# Fitting a minibinder to a helical surface of OmpH

The surface this binder covers is a stretch of helices on an OmpH family outer membrane protein from Desulfovibrio. Leucines, methionines, valines and a tyrosine lie there among many glutamines and a few charged side chains.

Target sequence: MRTSRIIAPLLVGLFVLTGCQQQESQVAQPKIAIVDMGRVMRDSEPGKEGVKFLESQQAGMQAQLDAIQDRLEKNPKVEAAMQELQRVYAASQQRMQAEQQNVVNLLFDSVQRVINSYRESQGYDIILGAEAVASSRPGA

Starting minibinder, 68 residues: MSEKFKKLKSNEEFMEAEPEVLMNGDEEEVEEFLAAYKEANPFLPPAAMEAFQNFVLRVYRLIKKIQA

This is the structural model for those sequences.
Amino acid sequence: MRTSRIIAPLLVGLFVLTGCQQQESQVAQPKIAIVDMGRVMRDSEPGKEGVKFLESQQAGMQAQLDAIQDRLEKNPKVEAAMQELQRVYAASQQRMQAEQQNVVNLLFDSVQRVINSYRESQGYDIILGAEAVASSRPGA
Amino acid sequence: MSEKFKKLKSNEEFMEAEPEVLMNGDEEEVEEFLAAYKEANPFLPPAAMEAFQNFVLRVYRLIKKIQA
Repeated sequence: MRTSRIIAPLLVGLFVLTGCQQQESQVAQPKIAIVDMGRVMRDSEPGKEGVKFLESQQAGMQAQLDAIQDRLEKNPKVEAAMQELQRVYAASQQRMQAEQQNVVNLLFDSVQRVINSYRESQGYDIILGAEAVASSRPGA
Repeated sequence: MSEKFKKLKSNEEFMEAEPEVLMNGDEEEVEEFLAAYKEANPFLPPAAMEAFQNFVLRVYRLIKKIQA
């Protein structure tokens, strides 16, 4: 009987230690949001302006193809036409790819600033692009 | 889509593969190439991607017209 009362205080001490570890895990929960970066970039005003710029560049390249086609009809030298087409295409493709990358980089920077301001205003710790998520619940 | 194009990731890799596809491929291969390019560029606005695809297809058709 005397030894059983001493043992009870020790068991309570063990439970207190276990409870403390549970409190630490409950405190550390970050506030996270998910965003569809593709949709944000597509629907933004900078995104629409980027599309108009790229369409203007593409129209100029279409005019170059018109000129090659017209030359081919007047002078059916197929070897010369192929060489000119390859030259025009190589130059056009390098420029178009660079302008596409420039538009995407500018859009990404602009959208990143807007998303960061939103994160701060709403108290999120992190906002993830949907493309970075390996697994999530639908509609999270 | 062809296994050949699924491995392409960077625009440099697409530019390296493109001449062979346009000179020697059929229309199905060109469409598969363009689909892979679209997958690799998810942040390019859809209207800009469509304009790029239309330009490449027109170049392909001119090449085939000249080769015929």

Every structure and verdict here comes from computation, not from measurement.

At the start, the binder's helix 3 runs along the target, laying F55, V59, L62 and I66 against largely hydrophobic patches. From helix 1, binder E18 hydrogen-bonds to target Y89 and Q93, and binder N11 to target Q97. Each candidate is made from, and compared with, the parent sequence, meaning the best design so far.

## 1. E18I and V59L

What happens with E18I in helix 1 and V59L in helix 3?

Result: The pair is predicted to be deleterious. Isoleucine cannot make the glutamate's hydrogen bonds to target Y89 and Q93, and leucine adds bulk where valine meets target L65 and Y89. The candidate cannot be placed reliably on the target, so either explanation is conjecture.

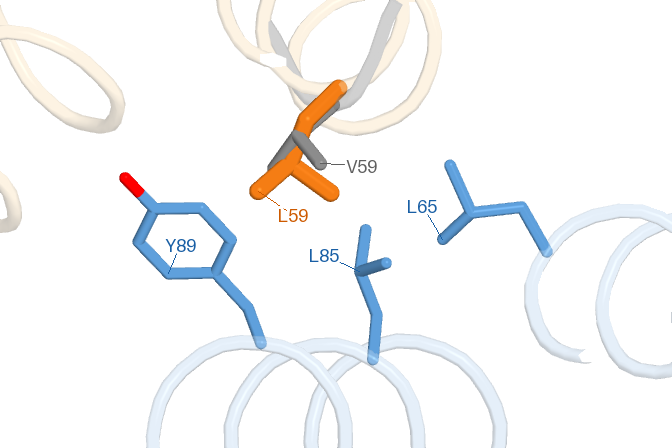
V59L, overlaid on the parent's pose near target L65, L85 and Y89, with the old side chain gray, the new one orange and target residues blue. Dashes in these pictures mark polar contacts in a single prediction; the text counts only contacts that most of the models share.

## 2. S10T

Does it matter if S10T adds a methyl group in a binder loop?

Result: The substitution is predicted to be neutral and is not kept. Neither serine nor threonine makes lasting contact with the target, and a new hydrogen bond from the backbone of binder A51 to target Q58 brings no evident advantage.

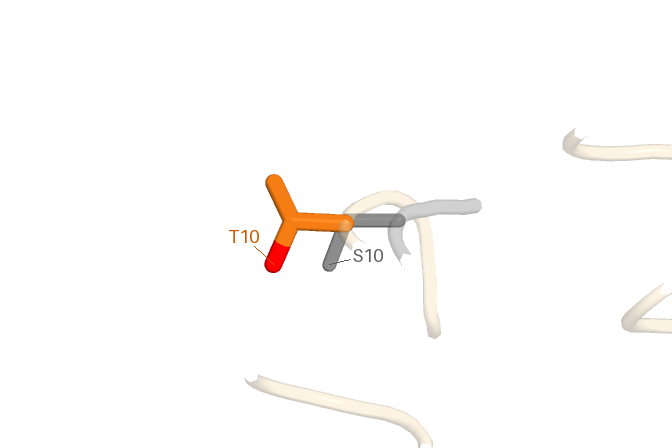
S10T, with no target residue near enough to draw.

## 3. A48L, F52H and F55Y

How does helix 3 respond to A48L, F52H and F55Y together?

Result: The combination is predicted to strengthen binding and becomes the parent sequence. Where alanine reached only target L54, leucine also meets V51 and E55. Binder H52 gives up the phenylalanine's contact with target M96, while binder Y55 keeps target M61, L65 and Y89 but loses S92 and M96. The leucine's wider reach may help, but no substitution can be credited alone.

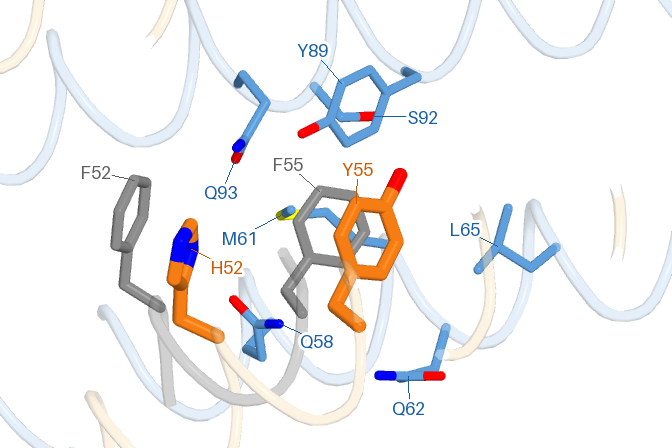
F55Y and F52H among target Q58, M61, L65, Y89 and Q93.

## 4. E12Y and E27K

What comes of replacing two glutamates, through E12Y in helix 1 and E27K in helix 2?

Result: These substitutions are predicted to be beneficial, and both are carried forward. Neither position steadily touches the target before or after. The binder becomes less negatively charged, but the contacts do not explain the gain.

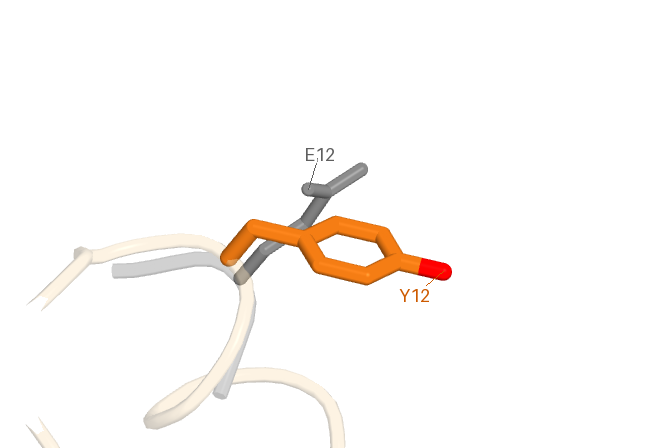
E12Y, with no target residue within drawing distance.

## 5. L48Q

What if L48Q puts a polar amide early in helix 3?

Result: Glutamine is predicted to be tolerated, with no clear change, so the parent sequence keeps leucine. The side chain still rests on target L54 but leaves E55, suggesting that this position need not be strictly hydrophobic.

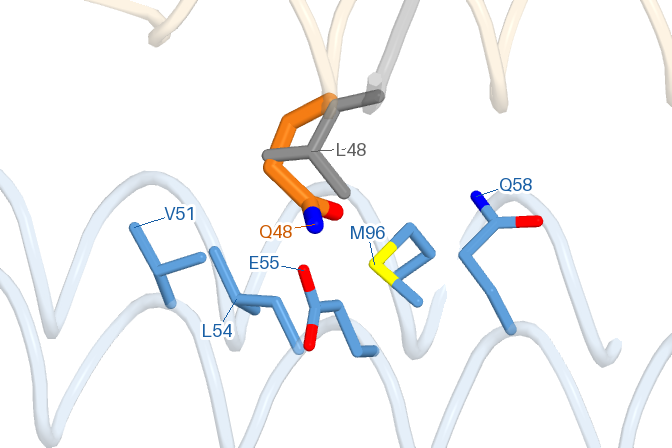
L48Q beside target V51, L54, E55 and Q58.

## 6. E18F and V59F

How do two aromatic rings, E18F and V59F, fare?

Result: They are predicted to weaken binding. Binder F18 still lies against target Y89, but the hydrogen bonds to Y89 and Q93 are gone. Binder F59 meets target L65, L85 and Y89, as valine did. The binder shifts on the target, perhaps to accommodate the rings or because helix 1 has lost a polar anchor.

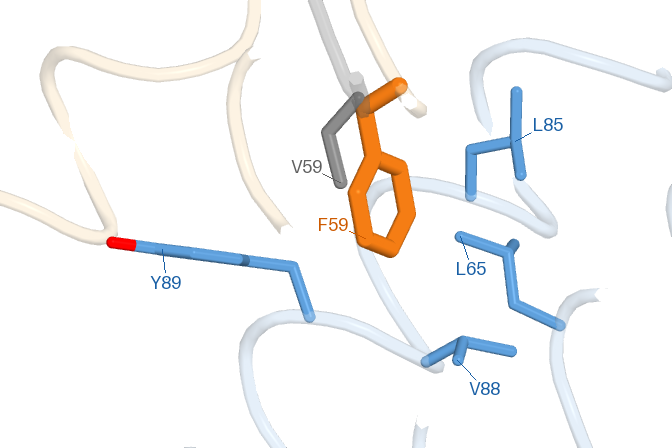
V59F with target L65, L85, V88 and Y89.

## 7. N11F, E18M and L62F

What follows from N11F and E18M in helix 1, combined with L62F in helix 3?

Result: This candidate is predicted to be severely damaging, and no dependable model of the complex emerges. The helix 1 substitutions remove the groups that hydrogen-bond to target Q97, Y89 and Q93. Phenylalanine may also crowd the leucine's place against target L65, Q69 and L85.

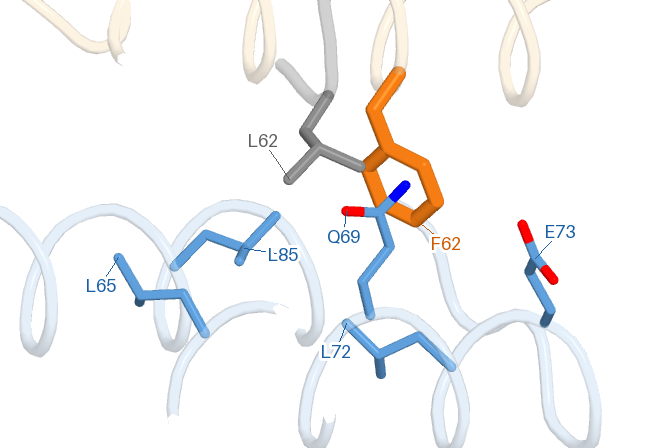
L62F near target L65, Q69, L72 and L85.

## 8. R58L

Midway along helix 3, what does R58L do by trading charge for hydrocarbon?

Result: The trade is predicted to be deleterious. Arginine hydrogen-bonds to target Q62 and Q69, forms a salt bridge with target D66 and leans on target L65. Leucine retains only the L65 contact. Since this substitution comes alone, the lost polar network is the likely cause.

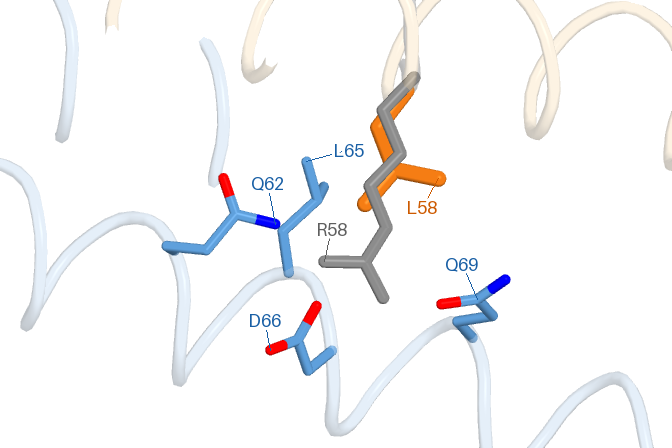
R58L facing target Q62, L65, D66 and Q69.

## 9. M23Y, L48Y and Y55V

What if M23Y in helix 1 and L48Y in helix 3 add rings while Y55V removes one?

Result: Binding is predicted to weaken greatly. Both new tyrosines gain contacts, binder Y23 with target Q86 and binder Y48 with target Q58 and Q100. Binder V55, however, touches target Q62 in place of M61, L65 and Y89. Uncovering that hydrophobic patch may outweigh the gains.

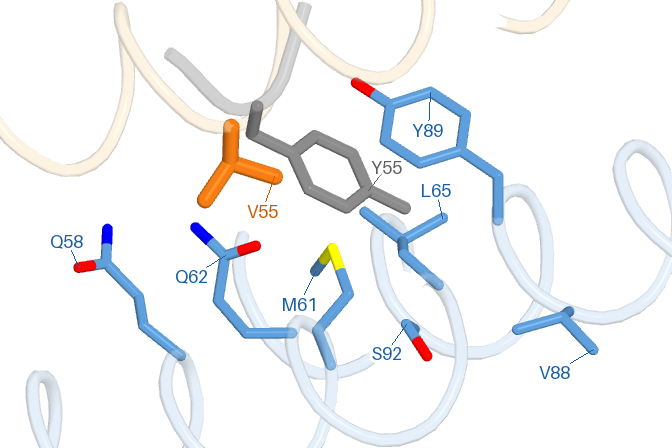
Y55V with target M61, Q62, L65 and Y89.

## 10. L62K and I66V

How does the far end of helix 3 take L62K and I66V?

Result: The pair is predicted to be strongly deleterious, and the binder's placement is uncertain. In the parent sequence, binder L62 meets target L65, Q69 and L85, and binder I66 meets target L72, V78, A81 and M82. A charge and a shorter side chain plausibly suit this mostly nonpolar region poorly.

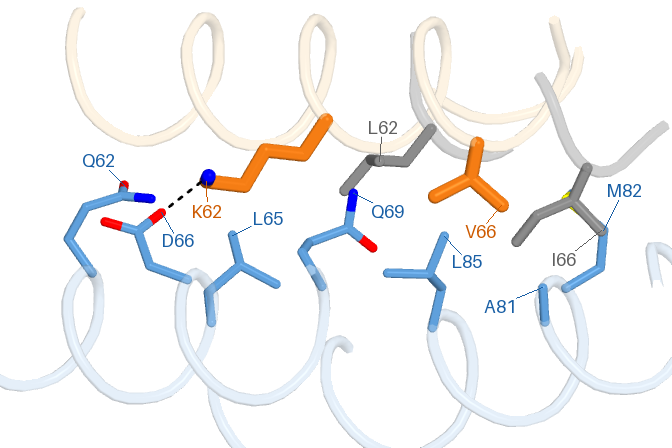
L62K and I66V near target L65, Q69, A81, M82 and L85.

## 11. Y37R and L62I

What is the effect of Y37R in helix 2 alongside the isomer swap L62I?

Result: A large loss of binding is predicted. Arginine drops the tyrosine's hydrogen bond to target Q97 and only grazes Q93. Isoleucine, which branches nearer the backbone than leucine, keeps target Q69 and L85 but misses L65. Either loss could be responsible.

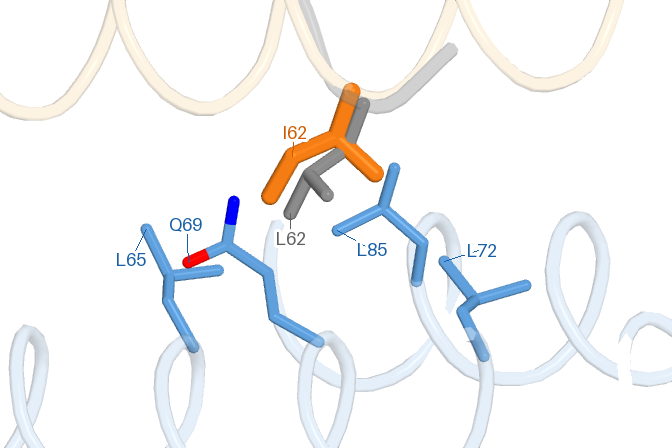
L62I against target L65, Q69, L72 and L85.

## 12. E18Y and I63L

Where do E18Y in helix 1 and I63L in helix 3 lead?

Result: Together they are predicted to be highly damaging. Binder L63 adds target L85 to the existing M82 contact, but binder Y18 touches target Y89 and Q93 without hydrogen-bonding to them. Binder N11 and Y37 also lose their bonds to target Q97, so extra packing apparently fails to replace polar pairing.

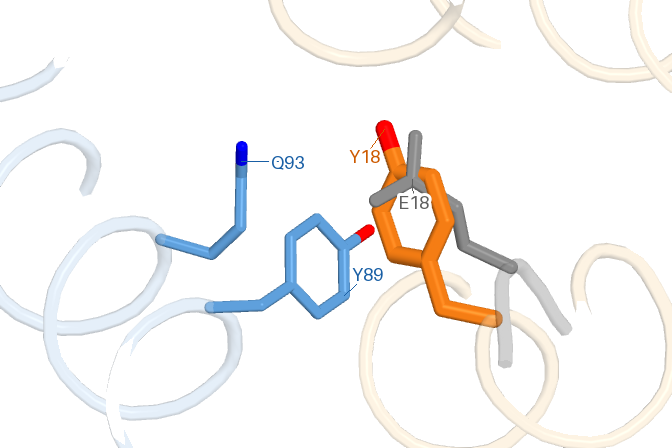
E18Y beside target Y89 and Q93.

## 13. I66V

Taken alone, does the one-carbon trim I66V make a difference?

Result: It is predicted to weaken binding. Valine still reaches target L72, V78 and M82 but no longer A81. Isoleucine's extra carbon probably helps fill this hydrophobic pocket.

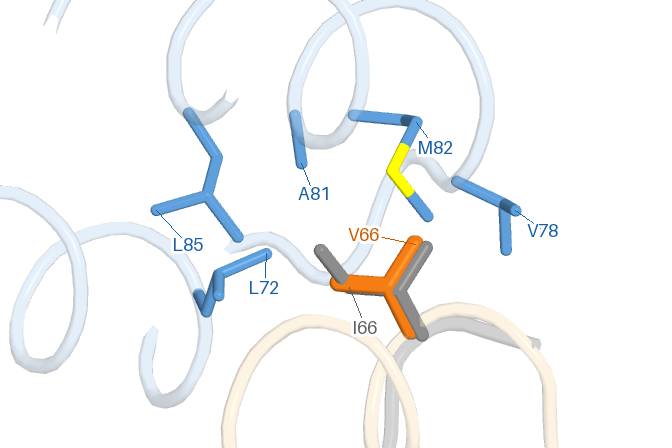
I66V among target L72, V78, A81 and M82.

## 14. A51G

What happens when A51G removes a methyl group within helix 3?

Result: The substitution is predicted to be advantageous and joins the parent sequence. Alanine pressed against target Q58, whereas glycine hardly meets it, and the backbone of binder L48 now hydrogen-bonds to that glutamine. Binder P45 also gains target R42 and V51, although binder Y55 loses target Y89. Glycine usually destabilizes helices, but here it may allow a closer approach.

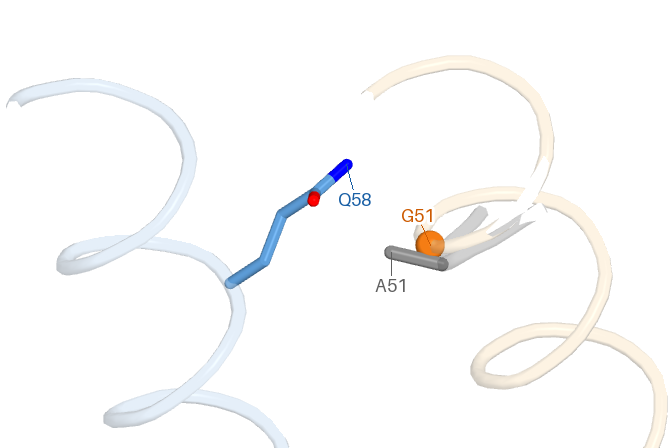
A51G next to target Q58.

## 15. A47K and I66F

How do A47K and I66F, at opposite ends of helix 3, play out?

Result: This pair is predicted to weaken binding sharply. Lysine forms a salt bridge with target E55, which alanine only skimmed. Phenylalanine keeps target V78 and M82 but loses L72 and A81, and binder L62 comes off target L65. The ring may be too bulky for the pocket.

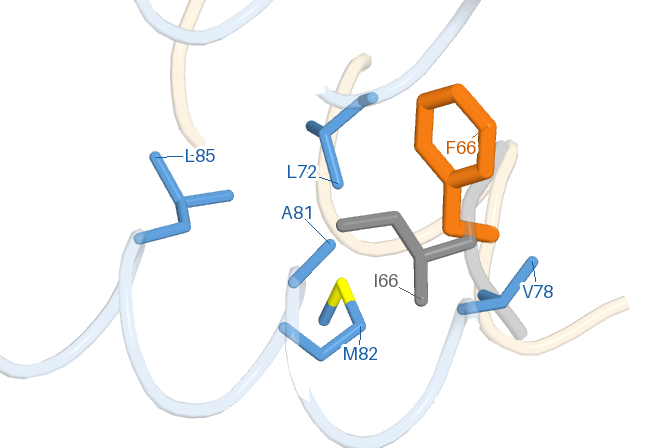
I66F with target L72, V78, A81 and M82.

## 16. F43M and N54L

What about F43M in the loop before helix 3, with N54L in the helix itself?

Result: The candidate is predicted to be markedly deleterious. Methionine meets target M41 and V104, where phenylalanine only brushed G38, and binder position 54 stays at the fringe of target Q62. These local contacts do not explain the drop, though farther away binder N11 loses its hold on target Q97.

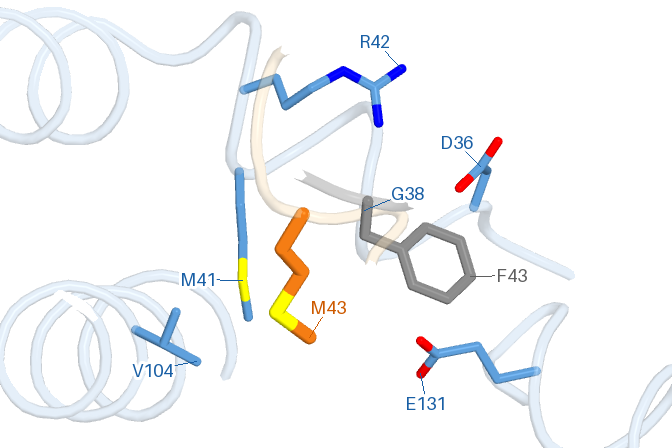
F43M near target G38, M41, R42 and V104.

## 17. E18Q, L48A and Y55F

What if E18Q accompanies two returns to starting residues, L48A and Y55F?

Result: The set is predicted to be very damaging. Although glutamine can form hydrogen bonds, binder Q18 scarcely reaches target Y89 and Q93. Binder A48 keeps only target L54, and binder F55 holds target M61 and L65 while exchanging Q93 for S92. The glutamate's charge may matter, but the reversions confound that reading.

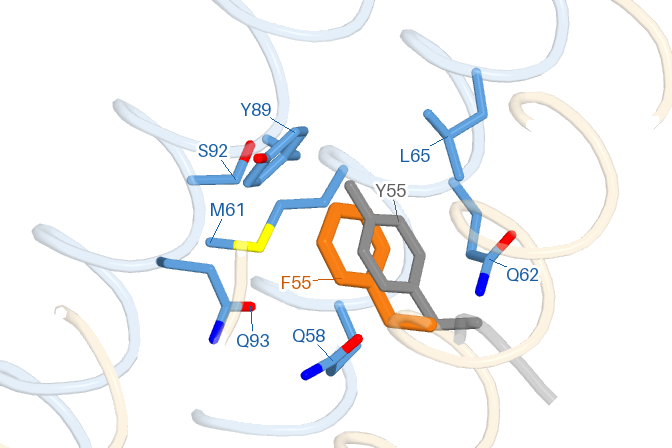
Y55F among target M61, L65, S92 and Q93.

## 18. Y37F and P45V

Do Y37F in helix 2 and P45V in the following loop change anything?

Result: They are predicted to be neutral and are not adopted. Valine covers target R42 and V51 just as proline does. Binder Y37 makes only glancing contact with target Q97 in this parent sequence, so there is probably little for phenylalanine to lose.

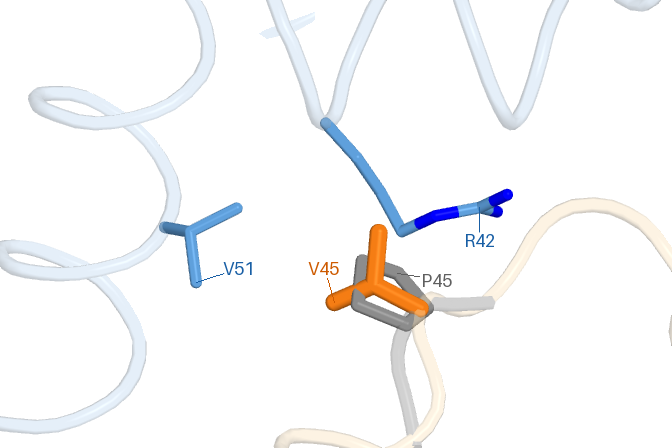
P45V beside target R42 and V51.

## 19. G51Q and Y55N

How do two amides, G51Q and Y55N, sit in helix 3?

Result: They are predicted to be deleterious. Binder Q51 lies against target E55 and Q58, and the backbone bond from binder L48 to target Q58 disappears. Binder N55 bonds to that glutamine and keeps target M61, but loses L65 and Q93. The new polar contacts seem not to repay the losses.

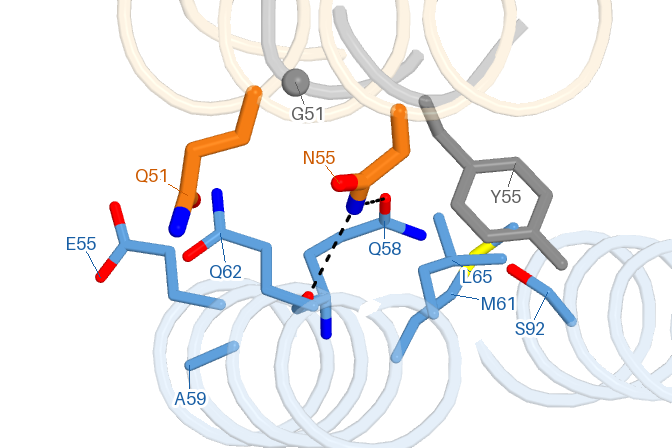
Y55N and G51Q with target E55, Q58, M61 and L65.

## What this target wants from a binder

The best design is candidate 14, which carries E12Y, E27K, A48L, A51G, F52H and F55Y. It is predicted to bind far better than the starting design, and its interface is modelled with confidence.

Final sequence: MSEKFKKLKSNYEFMEAEPEVLMNGDKEEVEEFLAAYKEANPFLPPALMEGHQNYVLRVYRLIKKIQA

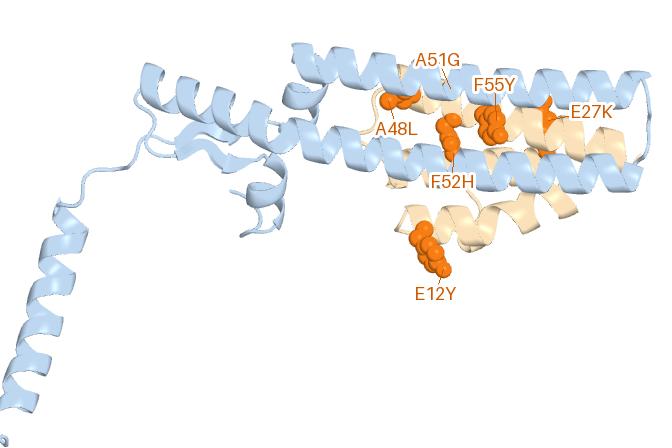
The final complex, with the target pale blue, the binder pale orange and side chains that differ from the start as orange spheres.

The predictions favor a helix whose hydrophobic side chains match the target closely in size. Binder I66 fills the pocket of target L72, V78, A81 and M82, where even valine falls short. An aromatic ring at binder position 55, valine at 59 and leucine at 62 cover the region around target L65, though the evidence for these comes from combined substitutions. Glycine is favored at binder position 51, opposite target Q58, while position 48 accepts leucine or glutamine.

The predictions also favor polar anchors beside this strip: binder R58 for target Q62, D66 and Q69, and probably binder E18 for target Y89 and Q93 and binder N11 for target Q97. Every candidate replacing E18 fares worse, although none changes it alone.

The changes to avoid, on these predictions, are swapping those anchors for hydrophobic groups, shrinking binder positions 55 or 66, and, less certainly, placing rings at 59, 62 or 66 or a charge at 62.